# Fitting a minibinder to a DUF2849 protein

How can one small protein satisfy greasy side chains, exposed backbone groups and charges of both signs at once? This site on a DUF2849 domain-containing protein from Hyphomicrobiales presents them all, spread over loops, strands and helices. Every structure and binding effect here is a computed estimate, not a measurement.

Target: MSKAQPLPAIVIANDLLSGDVIFLGADKWELTHERAAVASDQSAADALLARAKLDFVANRIVDPYLAQVQIAGDGTPVPVHYREKMRTRGPTIRPDLGKQAGL

Starting binder, 78 residues: SEKEEKAIAEILQPIIFPIMDYIWSQFNAAKKYMSNDKRREYLTLHNSLEKILEEPPKKEDLKEIEKILKSLAELVAQ

Computed backbone of the complex, before any changes:
Amino acid sequence: MSKAQPLPAIVIANDLLSGDVIFLGADKWELTHERAAVASDQSAADALLARAKLDFVANRIVDPYLAQVQIAGDGTPVPVHYREKMRTRGPTIRPDLGKQAGL
Amino acid sequence: SEKEEKAIAEILQPIIFPIMDYIWSQFNAAKKYMSNDKRREYLTLHNSLEKILEEPPKKEDLKEIEKILKSLAELVAQ
């Protein structure tokens, strides 16, 4: 089943005050996955998550976690799983509202 | 996975998703009046529910889904 963290990965969380989905960048949290810092090995992934957990303890974010991405042709990280792909669509967009009458 | 997405849509769209959308709109209206603890609790529960709904729910999941929805509704009603 699960083994070591699937890589490459980025860190996703929610902003505590706004509820927005946010992505950990090199120096700060970003509103777009396009600026997310990408961990290519387990040590880098652990370091990113550790940074996020400091903000969790400081009551700045909620629910930080690592999400597997693939690197698109333009170099941007794109989440591989459906839930995370929906979360990249903007702070106010619910997963199914924008693209499916059937979902 | 496409078959699973259809099953989720058939179960969730007419019942669970409208409820989640309504509660989310209430959260957005209420969040500036909520304490940090309440906002944290809301977002944690919301994200837990989304994780449960990534796959077709089993019957043991239905009780948990109901519990989470009730908790979310109570949080935004305060």

Each variant carries one mutation and is compared with the reference, the best design so far. A mutation is carried forward only when its variant becomes the reference.

## The edges of the interface

Problem: Binder F27, in helix 1, grazes target S18 and G19. Does F to Y at position 27 give the target a stronger partner?

Solution: No, a weaker one is predicted. No reliable pose emerges, though the added hydroxyl may be hard to accommodate beside this loop.

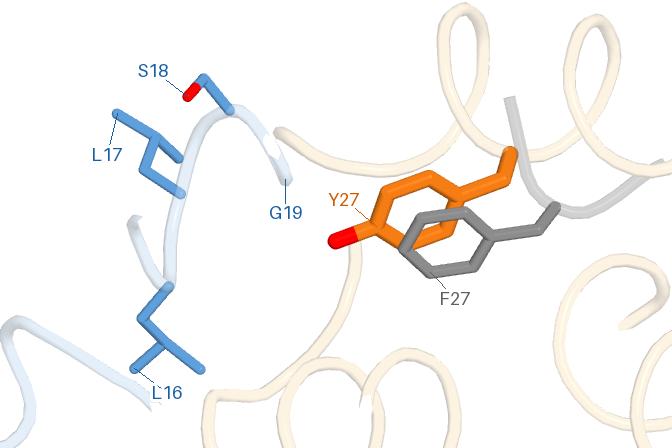
F to Y at position 27 near target L16 to G19, with the old side chain gray, the new one orange and target residues blue. Only one of the repeated predictions is pictured each time, with dashes for its possible hydrogen bonds; the discussion ignores those that don't recur across predictions.

Problem: Binder E54, in helix 2, rests against target R83, near the like charge of target E84. Does E to D at position 54 help or hurt?

Solution: Neither, by prediction. The shorter acid only brushes target R83, suggesting that this packing matters little in the present reference.

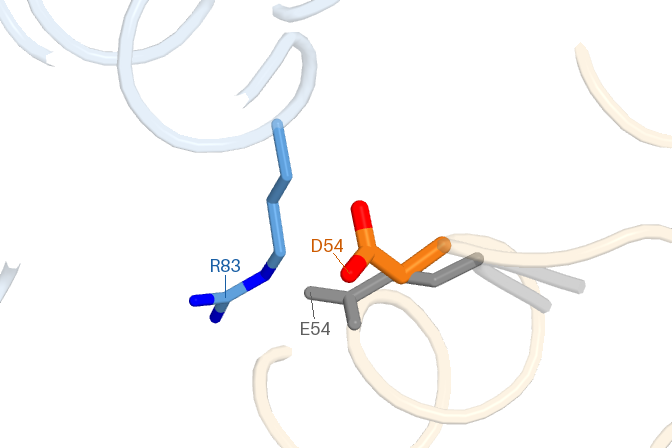
E to D at position 54 beside target R83.

Problem: Binder Q13, in helix 1, has no lasting target contact. Is Q to R at position 13 an upgrade?

Solution: Yes, it is a predicted upgrade and becomes the reference. Arginine makes no lasting contact either. Binder W24 now meets target G19, while binder R40 loses its hydrogen bond to the target F56 backbone. These changes do not clearly explain the gain.

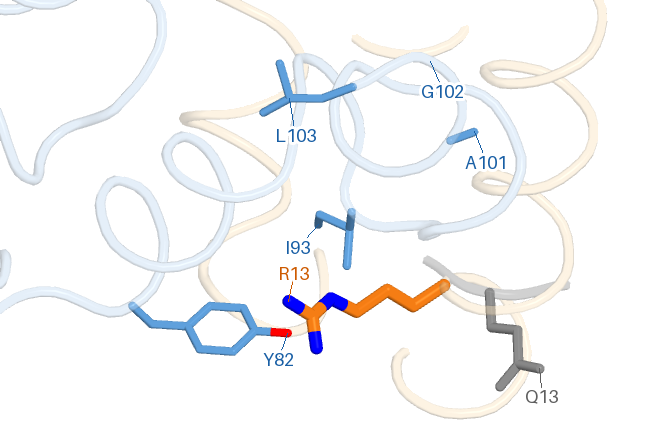
Q to R at position 13 near target Y82, I93 and L103.

## Around the target's L16 to G19 loop

Problem: Binder L43, in helix 2, sits against target G19 and V62. Does L to M at position 43 favor or disfavor binding?

Solution: It strongly disfavors predicted binding, leaving no dependable pose. Methionine is also hydrophobic, so leucine's compact, branched shape probably matters.

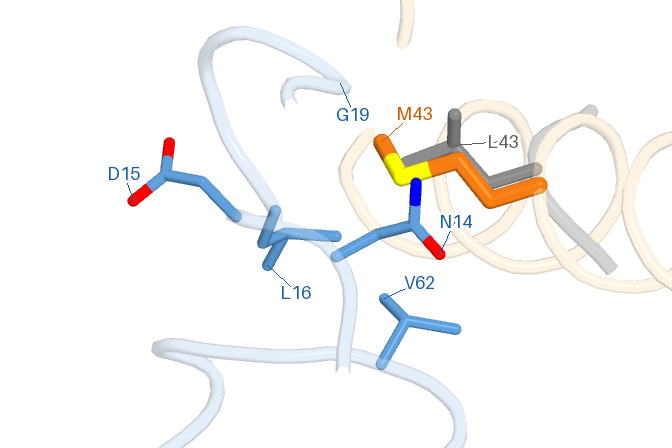
L to M at position 43 among target N14, G19 and V62.

Problem: Binder K31, in helix 1, lies against target S18 and hydrogen-bonds to its backbone. Does K to H at position 31 make the binder stickier?

Solution: No, it is modelled as less sticky. Histidine bonds to the target L17 backbone instead, and binder L43 picks up target L16. Lysine's long, flexible arm seems better suited to reaching the loop.

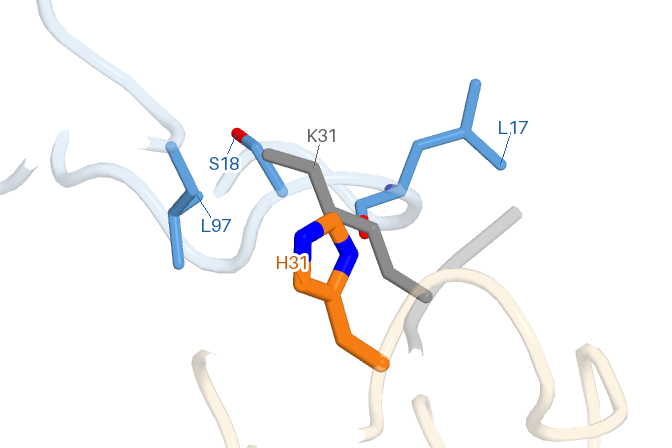
K to H at position 31 beside target L17 and S18.

Problem: Binder R39, in helix 2, lies across target L16 and L17 and hydrogen-bonds to the former's backbone. Does R to F at position 39 reduce the binder's hold?

Solution: Yes, the predicted hold is greatly reduced, and the pose becomes uncertain. Arginine combines a flexible hydrocarbon stem with a polar tip, which a rigid ring presumably cannot imitate.

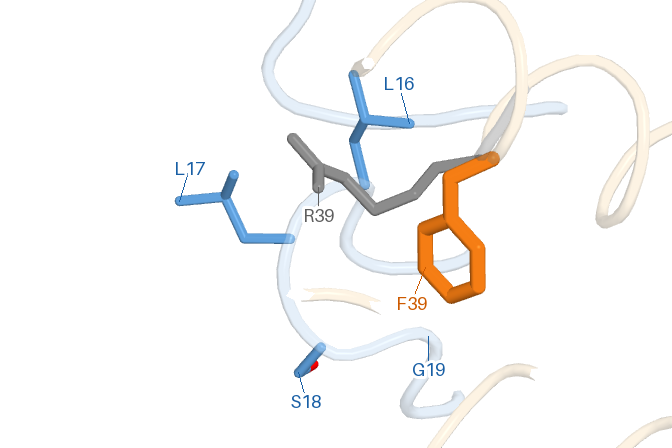
R to F at position 39 beside target L16 and L17.

Problem: Binder L43 nestles against target G19 and V62. Does L to F at position 43 give the target a stronger partner?

Solution: No, a far weaker one is expected, with no trustworthy pose. The ring may be too bulky for a spot that seems selective about shape.

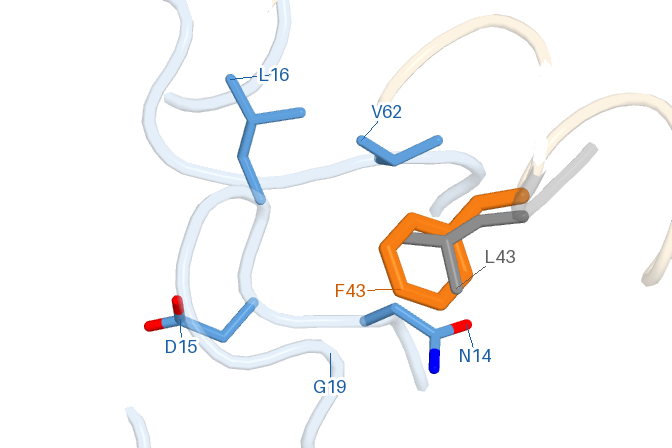
F replacing L at position 43, with target N14, G19 and V62.

Problem: Binder R40, in helix 2, hydrogen-bonds to target N59 and leans on target V62. Does R to I at position 40 help or hurt?

Solution: It hurts predicted binding, and no reliable pose is found. Isoleucine offers a greasy surface but no side-chain hydrogen bond, a likely reason for the loss.

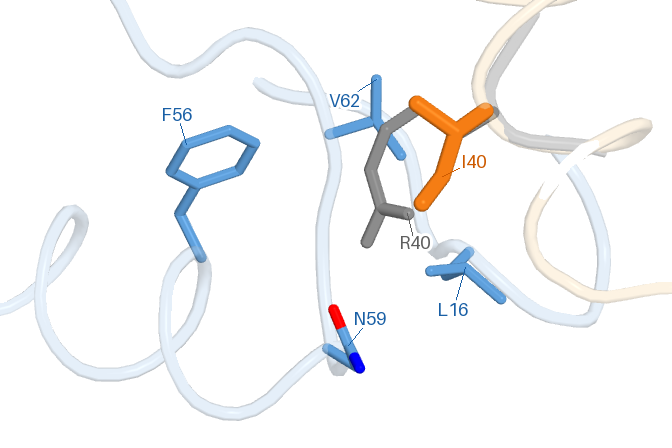
R to I at position 40 near target F56, N59 and V62.

## Along helix 1

Problem: Binder P18 has no persistent target contact. Is P to Y at position 18 an upgrade?

Solution: Yes, a computed upgrade, and it becomes the reference. Tyrosine also stays clear of the target. Binder D21 gains a hydrogen bond to the target R94 backbone, and binder E54 no longer sits close to target E84. Removing proline may regularize the helix, though the contacts cannot establish that.

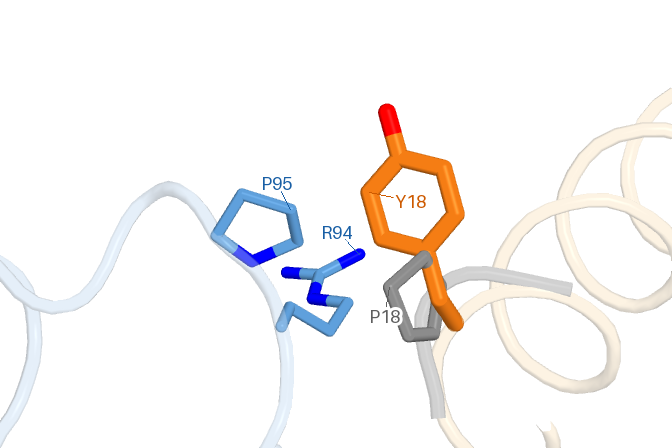
P to Y at position 18 near target R94 and P95.

Problem: Binder K3 lies away from the target. Does K to E at position 3 favor or disfavor binding?

Solution: It is predicted to do neither. Glutamate is equally remote. Binder D21 loses its backbone hydrogen bond and packing with target R94, so those contacts appear dispensable.

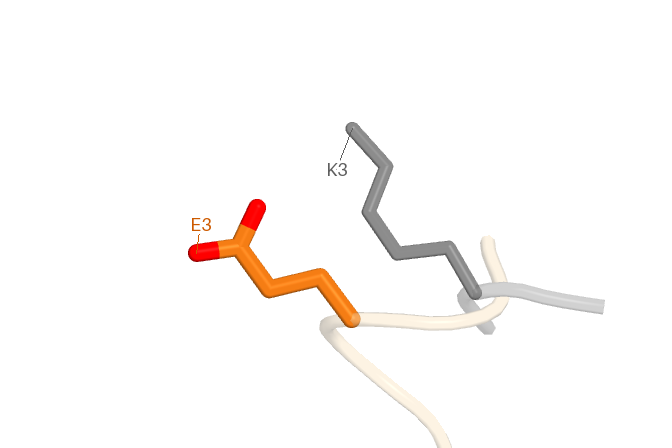
K to E at position 3, with no target residue close enough to draw.

Problem: Binder R13 now just grazes target Y82. Does R to M at position 13 make the binder stickier?

Solution: No, it is predicted to be much less sticky. Methionine finds no lasting contact, binder E54 again approaches target E84, and binder D21 loses its bond to the target R94 backbone. Arginine's charge may matter, but so light a contact hardly explains so large a drop.

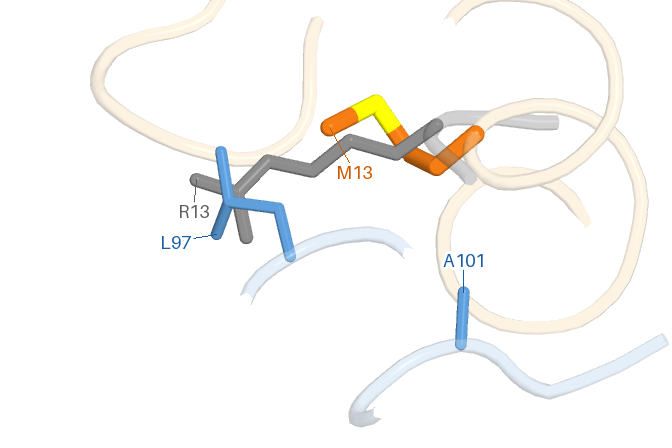
R to M at position 13, overlaid near target L97 and A101.

Problem: Binder F17 makes no consistent target contact. Does F to Y at position 17 reduce the binder's hold?

Solution: No, the modelled hold becomes much firmer, and this variant becomes the reference. Tyrosine settles against target Y82 and M86. Binder R13 now packs against target Y82, binder L43 against target N14, and binder E50 against target R87. Binder D21 loses its backbone bond to target R94, and packing lapses between binder R40 and target F56 and between binder E54 and target R83. The hydroxyl may suit a partly exposed ring, letting the binder seat more closely.

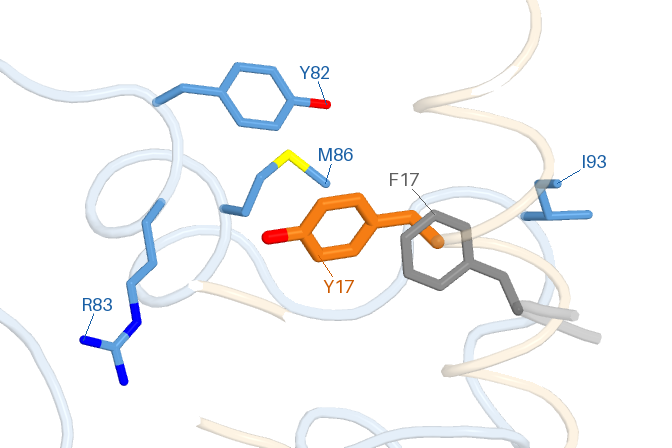
F to Y at position 17 beside target Y82, R83 and M86.

## The face of helix 2 and its neighbors

Problem: Binder E54 now packs against target H81 and Y82 and hydrogen-bonds to target H81 and the backbone of target Y82 and R83, still near target E84. Does E to S at position 54 give the target a stronger partner?

Solution: No, a much weaker one is predicted. Serine merely brushes target Y82 and R83. Binder Y17 trades target M86 for I93, and binder E50 stops packing against target R87. Serine is probably too short for this network, which was absent when aspartate was tolerated.

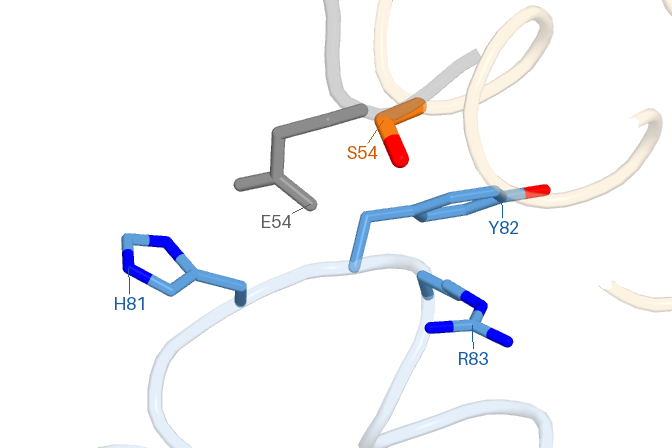
E to S at position 54 beside target H81, Y82 and R83.

Problem: Binder E50, in helix 2, packs against target R83 and R87 and forms salt bridges with both. Does E to R at position 50 help or hurt?

Solution: It hurts badly in the prediction, with no credible pose. A positive charge facing these arginines likely turns attraction into repulsion.

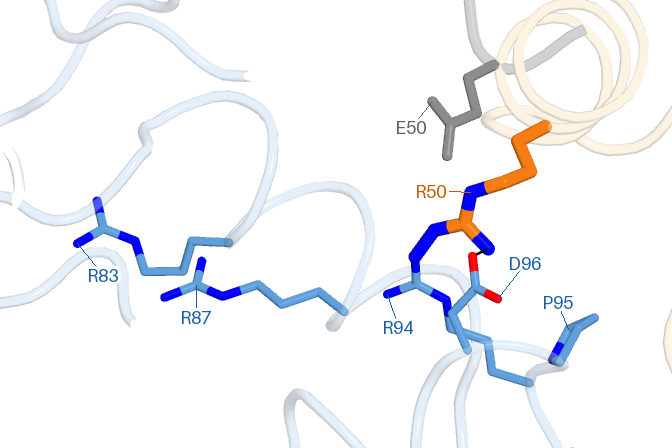
E to R at position 50 near target R83 and R87.

Problem: Binder L43 now touches target N14, G19 and V62. Is L to K at position 43 an upgrade?

Solution: No, it is a large predicted downgrade, without a reliable pose. Lysine lacks leucine's branching and would probably bury a charge.

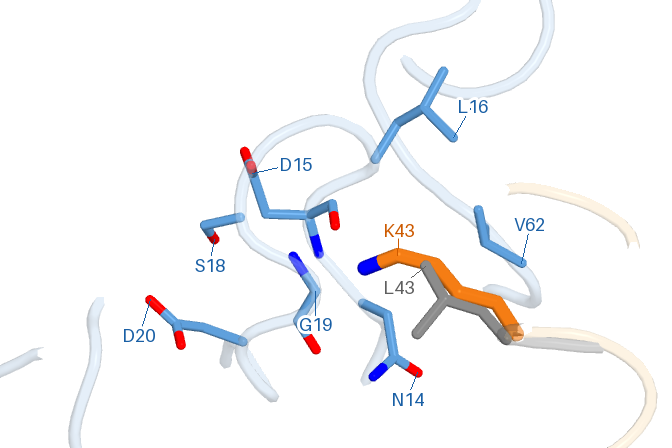
L to K at position 43, overlaid among target N14, G19 and V62.

Problem: Binder E54 hydrogen-bonds along target H81 to R83. Does E to L at position 54 favor or disfavor binding?

Solution: It heavily disfavors computed binding. The pose shifts, with leucine against target R83 and binder R40 against target F56. Binder R13 and Y17 leave target Y82, and the tyrosine also leaves target M86. Glutamate's hydrogen bonds apparently keep this region aligned.

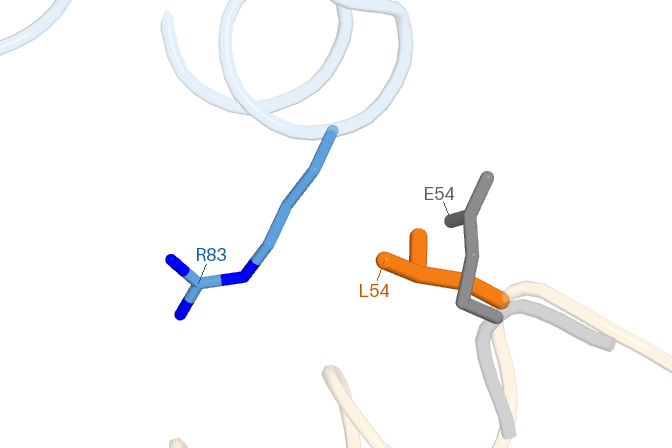
E to L at position 54, overlaid beside target R83.

Problem: Binder R13, on neighboring helix 1, rests against target Y82. Does R to W at position 13 make the binder stickier?

Solution: No, far less sticky by prediction. Tryptophan meets target L97 instead. Binder Y17 abandons target Y82 and M86 for R94 and L97, hydrogen-bonding to R94, while binder E50 stops packing against target R87. As with methionine, a hydrophobic side chain seems a poor substitute for arginine.

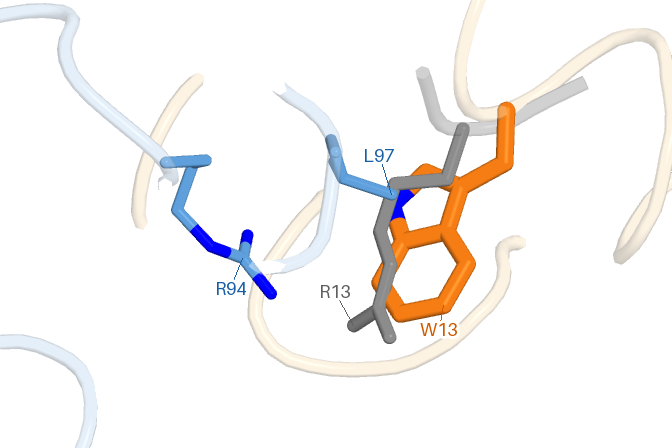
R to W at position 13, overlaid near target R94 and L97.

Problem: Binder L53, in helix 2, only skims target Y82. Does L to I at position 53 reduce the binder's hold?

Solution: Yes, the expected hold is sharply reduced. Isoleucine makes no lasting contact, binder R13 and Y17 lose target Y82, and the tyrosine loses target M86 too. Branching nearer the backbone may disturb the helices that position those side chains.

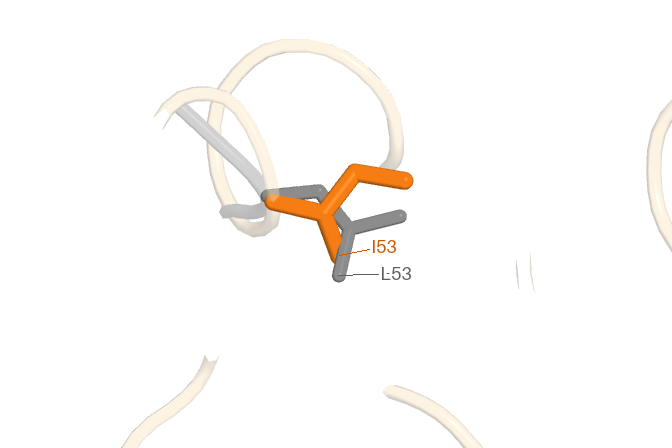
L to I at position 53, overlaid, with no target residue close enough to draw.

Problem: Binder R39 covers target L16 and L17. Does R to D at position 39 give the target a stronger partner?

Solution: No, a far weaker one is modelled. Aspartate scarcely reaches either leucine. Binder K31 moves its backbone bond from target S18 to L17, which it also packs against, and binder L43 gains target L16. Like phenylalanine, aspartate lacks the long, flexible stem that seems to suit this loop.

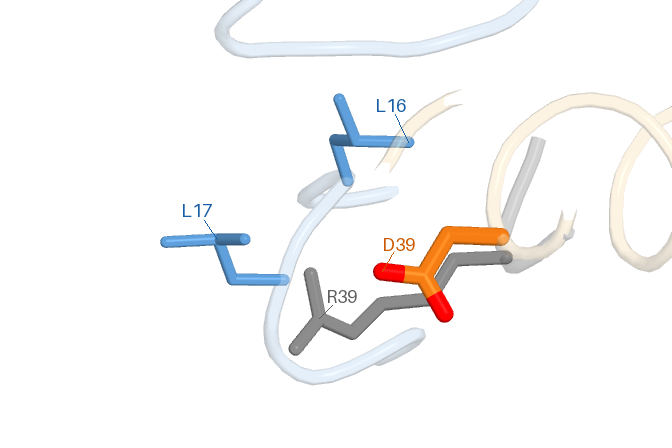
R to D at position 39 beside target L16 and L17.

## What this target wants

The best design carries Q to R at position 13, P to Y at position 18 and F to Y at position 17. It is predicted to bind far better than the start, with a confidently modelled interface.

Final binder: SEKEEKAIAEILRPIIYYIMDYIWSQFNAAKKYMSNDKRREYLTLHNSLEKILEEPPKKEDLKEIEKILKSLAELVAQ

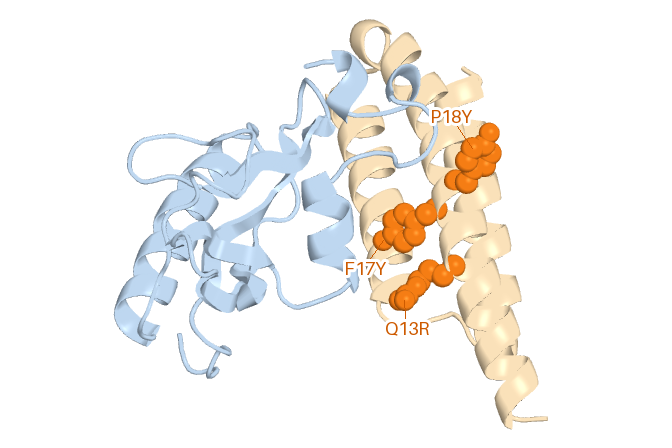
The whole final complex, with the target pale blue, the binder pale orange and side chains that differ from the start as orange spheres.

Around the target's L16 to G19 loop and V62, the predictions favor compact leucine at binder position 43, flanked by long, polar-tipped K31, R39 and R40. Binder W24, N36 and N47 also make contacts, the last hydrogen-bonding to target N14, D63 and R87, but alternatives are untested.

Around target H81 to R87, they favor binder R13 and Y17 against Y82, an acid at position 50 facing the arginines, and glutamate at position 54 to reach the backbone. Binder Y18, L53 and F27 are preferred despite little direct contact.

The predictions discourage reshaping or charging position 43, reversing the charge at 50, putting hydrophobic residues at 13, 39, 40 or 54, and using very short side chains at 39 or 54. Even leucine to isoleucine at position 53 carries a large predicted cost.